# Which side chains suit the helical face of a PIN-family toxin? A trial-by-trial answer

The feature to notice first on this target is an arginine on an exposed helix, with leucines close by and an acidic residue one turn away. A binder here has to satisfy a positive charge and cover greasy surface at the same time.

The target is a putative toxin-antitoxin system toxin component of the PIN family, from a bacterium of the genus Algoriphagus. The binder is a 92-residue minibinder. Every structure and every outcome below comes from computation; nothing has been measured at the bench.

Target sequence: MVPPKFRVILDTNIWLSLLIRGGFPAIFELVEAKQIQILLSIELLDEFLEVAGRPKFQKYFSTTDRDSFLRFLLQKGELVNVNTKPSDCRDSKDNFLLGLAEDGKATHLLTGDHDLLVLNPFRETKILQISDFLKEFE

Starting binder sequence: SSFITRILKFFLKIQKAAKKSDDDDRDPELREAIRQLKRDSDPDDPEEALEALEEIVEEFLKAKSKKNNADLAKFLEELIDVLLRLLEKFPQ

Modelled complex:
């Protein structure tokens, strides 16, 4: 019996947390085991590149670390063309994640942002903290 | 939009074309997209990166037309290599 396929969005803060800590052993293992599919969008990649380039983060990781992480995401992730533009989130900067969730048929959007968490579930997508999601695989 | 954003949109087009088994609707779009990217380029944009993208597209289209067992992962790796080199030259 094949385990359920999870289609997962990680928000930018989660990407930075995984990068700063030098890896993402649980997430990396789940992706390599093909238990989760990471979803990407141009908007999400643009936001990550902008934030990761800020001077305050340069002491936590090198450009080599960032590029190795980005290579992993581009190799293993699914890049989704996002056309849906919801307005459900009060912070308009977060609505692109809801568009990605809908157009990418995401099962999970992982975030610590309370403005997104209060929308759980968003249509077919569960909105959870990453720690709660990872409990499913303990 | 930024040059990096235009390259990411181009990456998306290649990824979609590689997943499609039919080669008739996407081949002219890919060739026109790289020509348009070159026509719209700023003088400061890296011309060698644009040429590398054009070569990747032509290799992809040749593999599709011969119905070789071309690996999508191979073409995505080449495209990722170009994108990472652009990030080194044009840091955010």
């Amino acid at each position: 019996m094949v385990p359920p396929k999870f289609r997962v969005i990680l928000d930018t803060n989660i990407w930075l947390s995984l990068l700063i800590r030098g890896g993402f052993p649980a997430i990396f293992e789940l992706v390599e085991a093909k238990q989760i599919q990471i979803l990407l969008s141009i908007e999400l990649l643009d936001e990550f590149l902008e934030v990761a380039g800020r001077p305050k983060f340069q002491k936590y990781f090198s450009t080599t670390d960032r590029d190795s992480f980005l290579r992993f995401l581009l190799q293993k992730g699914e890049l989704v063309n996002v056309n849906t533009k919801p307005s459900d989130c009060r912070d308009s900067k977060d609505n692109f994640l809801l568009g990605l969730a809908e157009d990418g048929k995401a099962t999970h959007l992982l975030t610590g942002d309370h403005d997104l968490l209060v929308l759980n579930p968003f249509r077919e997508t569960k909105i959870l903290q990453i720690s709660d999601f990872l409990k499913e695989f303990e | 939009s930024s040059f990096i954003t235009r390259i990411l949109k181009f990456f998306l087009k290649i990824q979609k074309a590689a997943k499609k088994s039919d080669d008739d609707d996407r081949d002219p779009e890919l060739r026109e997209a790289i020509r348009q990217l070159k026509r719209d380029s700023d003088p400061d944009d890296p011309e060698e990166a644009l040429e590398a993208l054009e070569e990747i597209v032509e290799e992809f289209l040749k593999a599709k037309s011969k119905k070789n067992n071309a690996d999508l992962a191979k073409f995505l790796e080449e495209l990722i290599d170009v994108l990472l080199r652009l990030l080194e030259k044009f840091p955010q």

That arginine is Arg71 of the target. Around it lie target residues Asp67, Leu70, Leu74 and Gln75, with Ile42, Leu45, Asp46 and Leu49 on a neighbouring stretch of helix and Leu79 to Asn81 in a loop. The binder meets this surface with helix 1 and helix 4. In the starting design, binder Glu77 and Asp81 both form salt bridges with Arg71, while binder Leu8, Phe11, Leu12, Ile80 and Leu84 supply hydrophobic contact. Each trial edits the current lead, meaning the best design so far.

## 1. p.Phe11Leu and p.Glu77Ala

This pair is predicted to destabilize the complex strongly, so the starting design remains the current lead. Before the edits, Phe11 on helix 1 sits against target Leu74 and Leu79, and Glu77 on helix 4 pairs with Arg71 and hydrogen-bonds to Gln75. Afterwards the model settles on no reliable placement for either new residue. Alanine has no polar group to offer Arg71 or Gln75, which may contribute, but the two edits can't be separated.

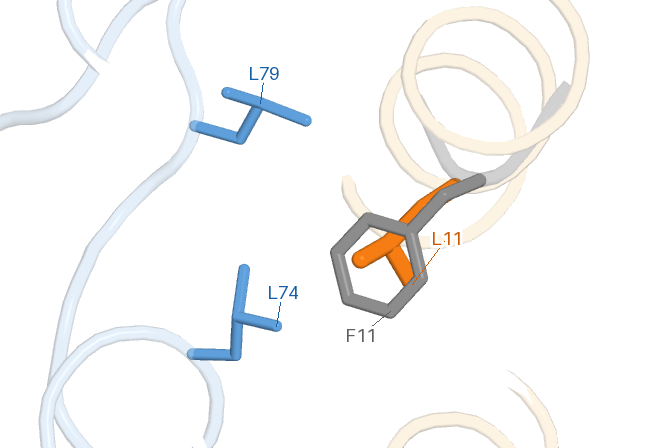
Close-up of p.Phe11Leu beside target Leu74 and Leu79, with the old side chain gray, the new one orange and the target's residues blue. Each close-up shows one of several predicted models, with close polar atoms joined by dashes; the discussion ignores those that don't recur across predictions.

## 2. p.Arg6Tyr and p.Leu84Val

The modelled interface deteriorates, and the current lead is unchanged. Arg6, on helix 1, has no lasting contact with the target to begin with. Leu84, on helix 4, rests on target Asp67, Leu70 and Arg71. With both edits in place the binding pose is too uncertain to read. Valine is smaller than leucine but still hydrophobic, so the contacts give no clear reason for the loss.

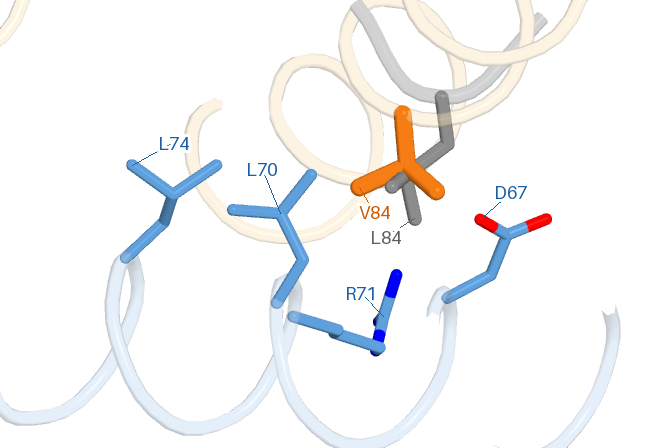
Close-up of p.Leu84Val with target Asp67, Leu70, Arg71 and Leu74.

## 3. p.Lys9Arg and p.Glu88Ser

Together these edits are predicted to be beneficial, and the edited design becomes the current lead. On helix 1, Arg9 covers target Ile42 just as Lys9 did. On helix 4, Glu88 had its negative charge close to that of target Asp67; Ser88 makes no lasting contact. Relief from that repulsion is a plausible reason for the gain, though no trial tests it alone.

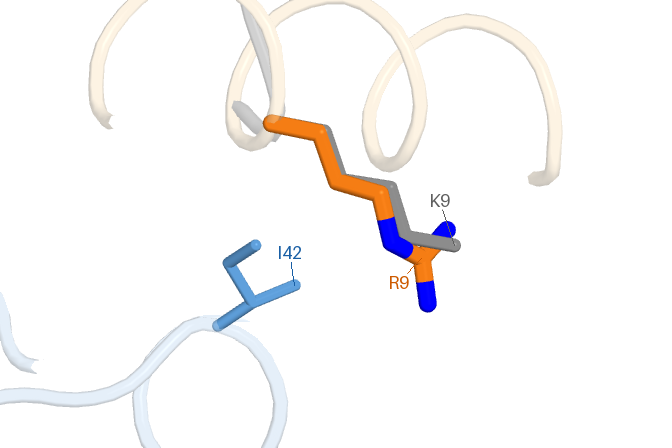
Close-up of p.Lys9Arg with target Ile42.

## 4. p.Phe11Leu and p.Leu12Trp

The combination is computed to be highly unfavorable, and the lead from trial 3 stands. Both positions are on helix 1. In that lead, Phe11 only grazes target Leu74 and Leu79, while Leu12 lies against Leu79, Val80 and Asn81. No trustworthy pose emerges for the edited pair. Tryptophan is much bulkier than leucine and may not fit there, but p.Phe11Leu is present too and could share the blame.

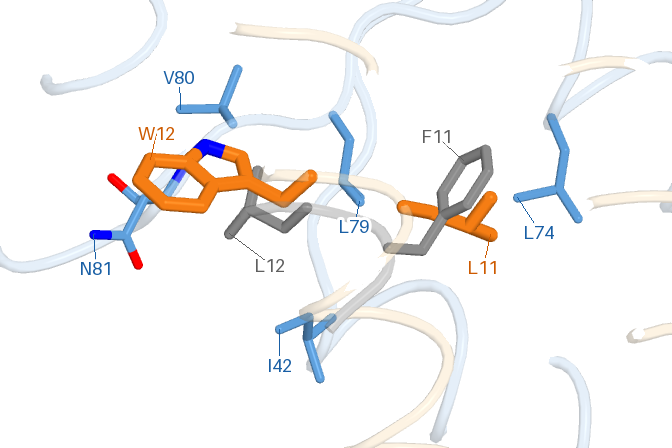
Close-up of p.Leu12Trp and p.Phe11Leu with target Ile42, Leu74, Leu79, Val80 and Asn81.

## 5. p.Thr5Asn, p.Phe11Met and p.Asp81Glu

A large loss again: the trio is predicted to be strongly deleterious, and the current lead holds. Thr5 on helix 1 hydrogen-bonds to target Asp46; Asn5 makes only light contact with Asp46 and Ile42. Met11 touches Leu74 and Leu79 as lightly as Phe11 did, and Glu81 on helix 4 keeps the salt bridge with Arg71. The whole pose shifts, however, and binder Glu77 loses both its salt bridge with Arg71 and its packing against Gln75. Glutamate is longer than aspartate, which may disturb the surroundings of Arg71, but that is only one candidate among three edits.

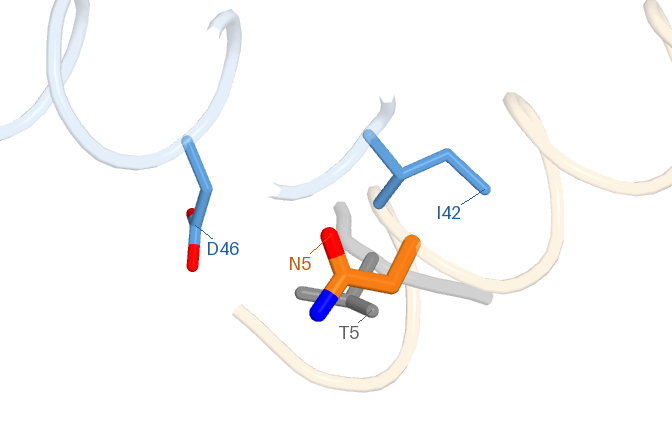
Close-up of p.Thr5Asn with target Ile42 and Asp46.

## 6. p.Thr5Arg and p.Glu77Asn

Here the modelled interface improves, and the design with both edits is the new current lead. Arg5 replaces a hydrogen bond to target Asp46 with a salt bridge, and also lies along Ile42. Asn77 gives up the salt bridge with Arg71 but keeps a hydrogen bond to Gln75. Elsewhere, the side chain of binder Gln15 now hydrogen-bonds to the backbone of target Leu74, and binder Leu87 rests on Leu49. Opposite charges at Arg5 and Asp46 probably help, although the share owed to each edit is unknown.

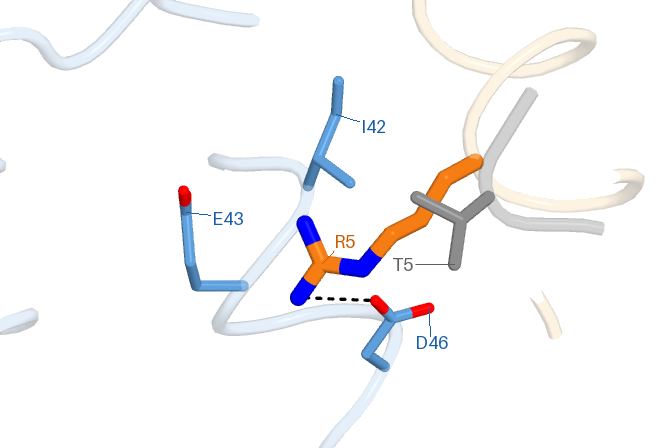
Close-up of p.Thr5Arg with target Ile42, Glu43 and Asp46.

## 7. p.Ile4Val, p.Arg5Leu and p.Leu12Gly

These three helix 1 edits are predicted to destabilize the complex, and the trial 6 design stays in front. Position 4 has no lasting contact before or after. Leu5 still lies on target Asp46 but loses the salt bridge and the contact with Ile42. Gly12 merely brushes Leu79, where Leu12 covered Leu79 and Asn81. Binder Leu8 also loses Ile42. There are gains, too: Gln15 hydrogen-bonds to the backbone of target Gly77, and binder Lys19 forms a salt bridge with Glu78. They don't offset the losses, perhaps because leucine can't answer the charge of Asp46.

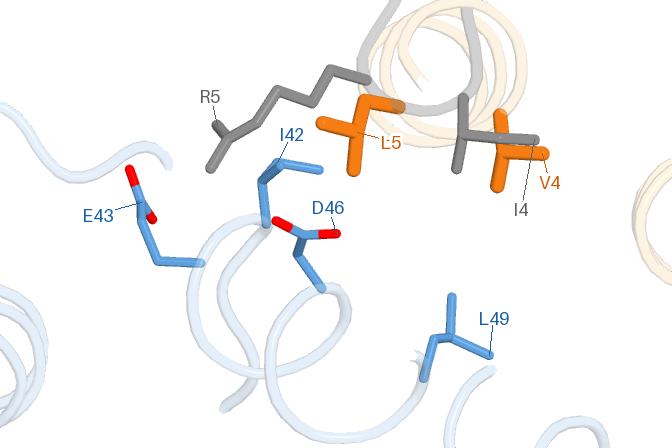
Close-up of p.Arg5Leu and p.Ile4Val with target Ile42, Glu43, Asp46 and Leu49.

## 8. p.Leu8Gln and p.Arg9Met

The pair is computed to be far less favorable than the current lead, which is kept. On helix 1, Leu8 nestles against target Ile42 and Leu45, and Arg9 covers Ile42 as well. Once edited, neither residue has a dependable position in the model. A likely factor is polarity, since glutamine is a poor match for two hydrophobic neighbours; the effect of Met9 can't be told apart from it.

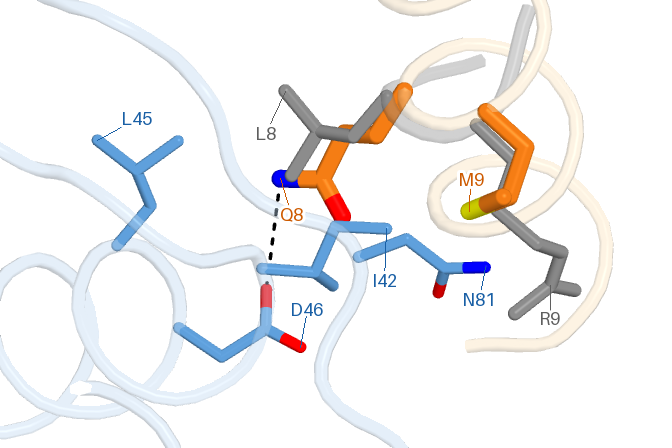
Close-up of p.Leu8Gln and p.Arg9Met with target Ile42, Leu45, Asp46 and Asn81.

## 9. p.Ile4Tyr and p.Leu12Ile

This trial is predicted to be neutral, and the current lead is retained. Tyr4 on helix 1 gains a hydrogen bond to target Asp46 and lies against it, where Ile4 did nothing steady. Ile12 keeps the contacts of Leu12 with Leu79 and Asn81. Binder Gln15 swaps its hydrogen bond from the backbone of Leu74 to that of Gly77. Asp46 already has Arg5 as a partner, so a second one may add little.

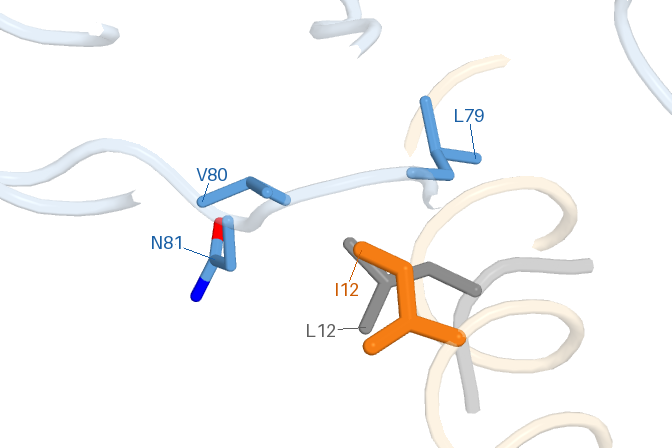
Close-up of p.Leu12Ile with target Leu79, Val80 and Asn81.

## 10. p.Arg9Lys, p.Asp81Tyr and p.Pro91Phe

The modelled interface deteriorates severely, leaving the current lead as it was. Arg9 covers target Ile42, Asp81 on helix 4 holds the salt bridge with Arg71, and Pro91, near the end of helix 4, has no steady contact. None of the three replacements lands in a pose worth interpreting. Tyrosine carries no negative charge to pair with Arg71, which probably matters, though the trial doesn't isolate it.

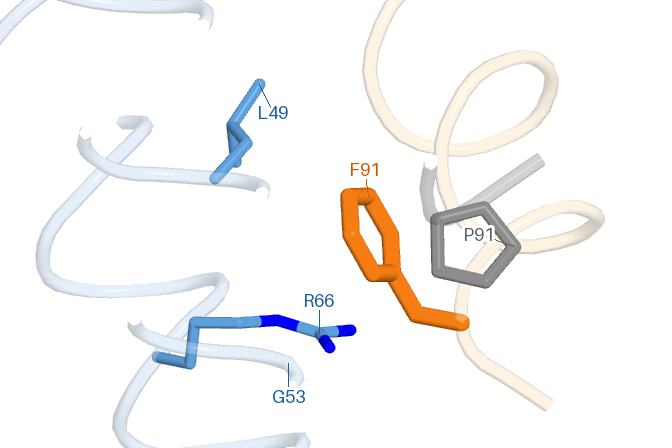
Close-up of p.Pro91Phe with target Leu49, Gly53 and Arg66.

## 11. p.Ile80Thr and p.Leu87Phe

Both edits fall on helix 4, and as a pair they are predicted to be strongly deleterious; the current lead survives. Ile80 spans target Arg71 and Leu74, whereas Thr80 reaches only Arg71. Phe87 still sits on Leu49, as Leu87 did. Threonine is more polar than isoleucine, which may explain the lost contact with Leu74, but Phe87 could also be costly in ways the contacts don't show.

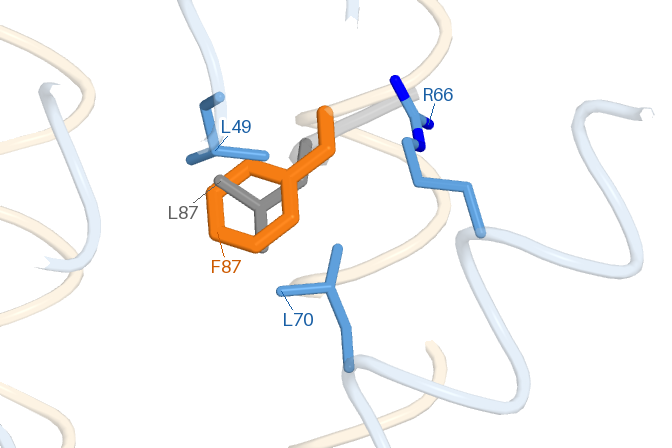
Close-up of p.Leu87Phe with target Leu49, Arg66 and Leu70.

## 12. p.Ile4Val, p.Arg5Asn and p.Ile80Leu

The outcome is computed to be very unfavorable, and the current lead carries on. Val4 lightly meets target Asp46. Asn5 stays on Ile42 but drops the salt bridge with Asp46. On helix 4, Leu80 keeps Arg71 and Leu74 and even adds Gln75. Asparagine is neutral, so the lost charge pairing is the most visible cost, though it may not account for so large a drop.

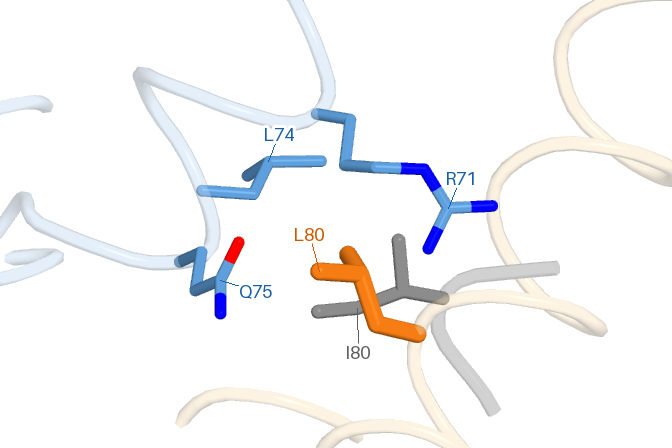
Close-up of p.Ile80Leu with target Arg71, Leu74 and Gln75.

## 13. p.Leu12Tyr, p.Asp25Ser and p.Leu84Val

The three edits together are predicted to stabilize the complex, and they define the new current lead. Tyr12 on helix 1 keeps the contacts with target Leu79 and Asn81. Ser25, in a loop, touches nothing steadily, like Asp25 before it. Val84 on helix 4 holds Leu70 and Arg71 and adds Asp67. Lys19 gains a salt bridge with target Glu78 and Leu87 gains Leu70, while Gln15 loses the backbone of Leu74. Tyrosine is both aromatic and polar, which may suit a leucine beside an asparagine, but the credit stays shared.

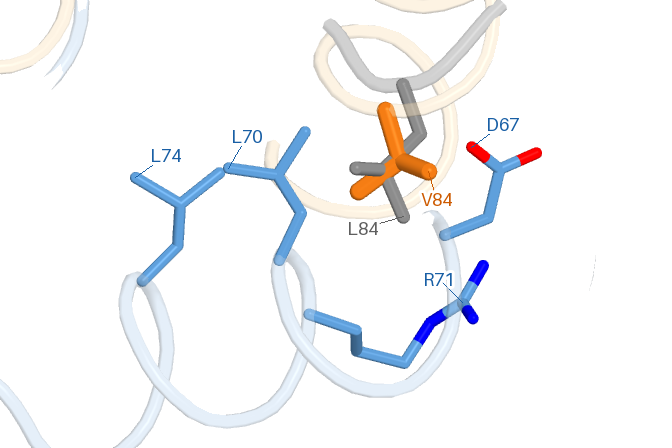
Close-up of p.Leu84Val with target Asp67, Leu70, Arg71 and Leu74.

## 14. p.Phe3Lys and p.Pro91Leu

With these edits the modelled interface improves, so the result takes over as the current lead. Lys3, early in helix 1, has no steady target contact, and neither did Phe3. Leu91 is different: it lies against target Leu49 and Arg66, where Pro91 reached nothing. In exchange, binder Leu87 lets go of Leu49 and Gln92 lets go of Glu50. New hydrophobic contact with Leu49 is the likeliest source of the gain, though Lys3 can't be excluded.

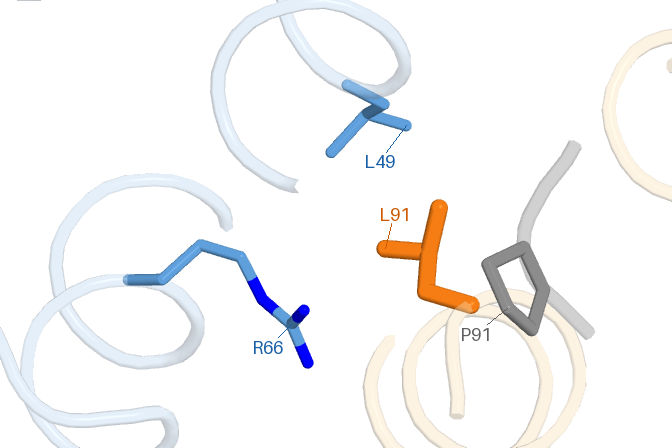
Close-up of p.Pro91Leu with target Leu49 and Arg66.

## 15. p.Tyr12Phe, p.Leu87Met and p.Ser88Asn

This set is predicted to destabilize the complex by a wide margin, and the trial 14 design remains the current lead. Phe12 keeps target Leu79 and Asn81. Asn88 repeats the hydrogen bonds that Ser88 now makes to Arg66 and Asp67. Met87 has only a loose hold on Leu70 and Leu74, where Leu87 sat firmly on Leu70. That looser contact is the one visible change, and it seems too small to explain the result fully.

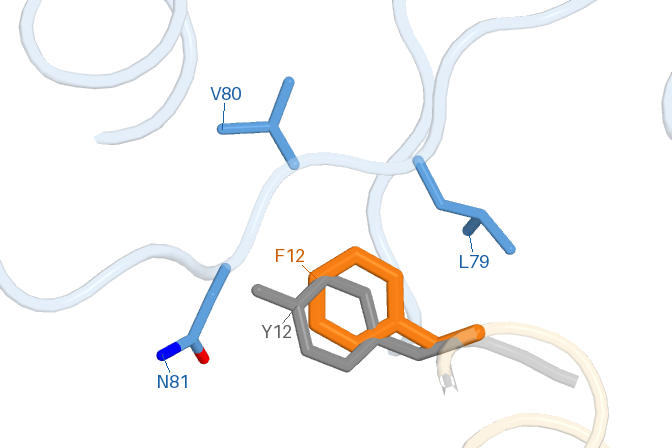
Close-up of p.Tyr12Phe with target Leu79, Val80 and Asn81.

## 16. p.Arg5Ser, p.Ile80Gln and p.Leu91Pro

Taken together, the edits are computed to be strongly unfavorable, and the current lead is not replaced. Arg5 holds its salt bridge with target Asp46, Ile80 covers Arg71, Leu74 and Gln75, and Leu91 lies on Leu49 and Arg66. The edited version yields no pose firm enough to compare. Serine has no charge for Asp46 and glutamine is a polar stand-in for isoleucine, so losses at several points are plausible.

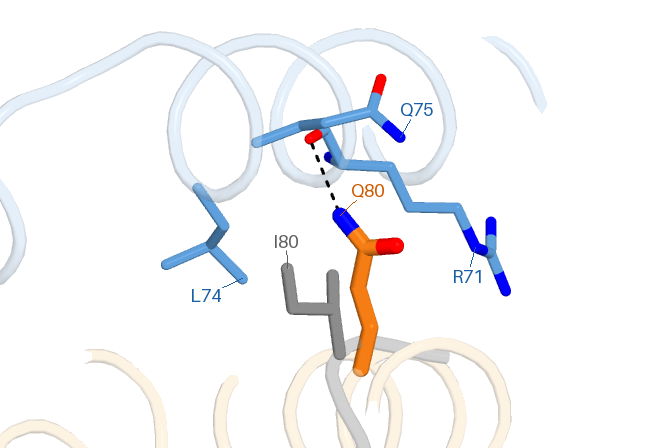
Close-up of p.Ile80Gln with target Arg71, Leu74 and Gln75.

## The overall best

The best design is the one from trial 14, predicted to be far better than the starting design. It combines the edits from trials 3, 6, 13 and 14.

Final binder sequence: SSKIRRILRFFYKIQKAAKKSDDDSRDPELREAIRQLKRDSDPDDPEEALEALEEIVEEFLKAKSKKNNADLAKFLNELIDVLVRLLSKFLQ

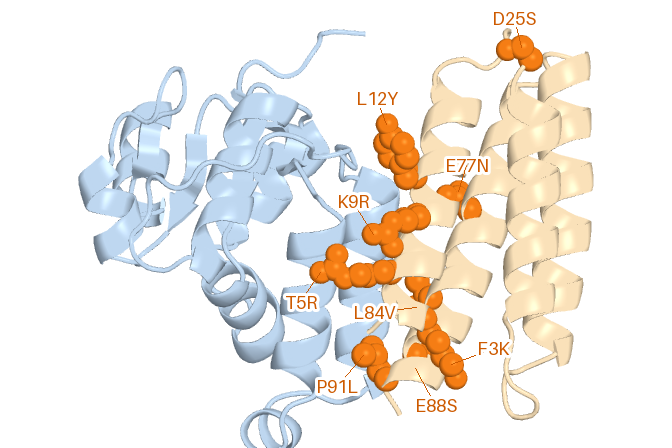
The whole final complex, with the target pale blue, the binder pale orange and the side chains that differ from the start shown as orange spheres.

## What this target wants from a binder

The predictions favor charge pairing at two points. Binder position 81 wants an acid for target Arg71: aspartate is in every lead, and the sets containing glutamate or tyrosine fare much worse. Position 5 wants arginine for Asp46; asparagine, leucine and serine all appear only in losing sets. An acid at position 77 looks dispensable, since asparagine is part of a winning pair.

Between those points, the surface favors well-fitted hydrophobic side chains. Leucine at 8 covers Ile42 and Leu45, isoleucine at 80 covers Arg71, Leu74 and Gln75, and leucine at 87 meets Leu70. Every replacement tried at these positions belongs to a losing set. Leucine at 91 adds Leu49 and Arg66. Phenylalanine at 11 is also best left alone, as leucine and methionine bring no success. Position 84 is less clear, because valine appears in both a losing and a winning set. At 12, tyrosine is in the best design and isoleucine is tolerated in place of leucine, while the sets with tryptophan, glycine or phenylalanine lose.

What to avoid, on these predictions, is an acid at position 88 beside target Asp67, where serine sits in the best design, and polar residues facing Ile42, Leu45 or Leu74. Most edits were tried in company, so these are leanings to test one at a time, not settled rules.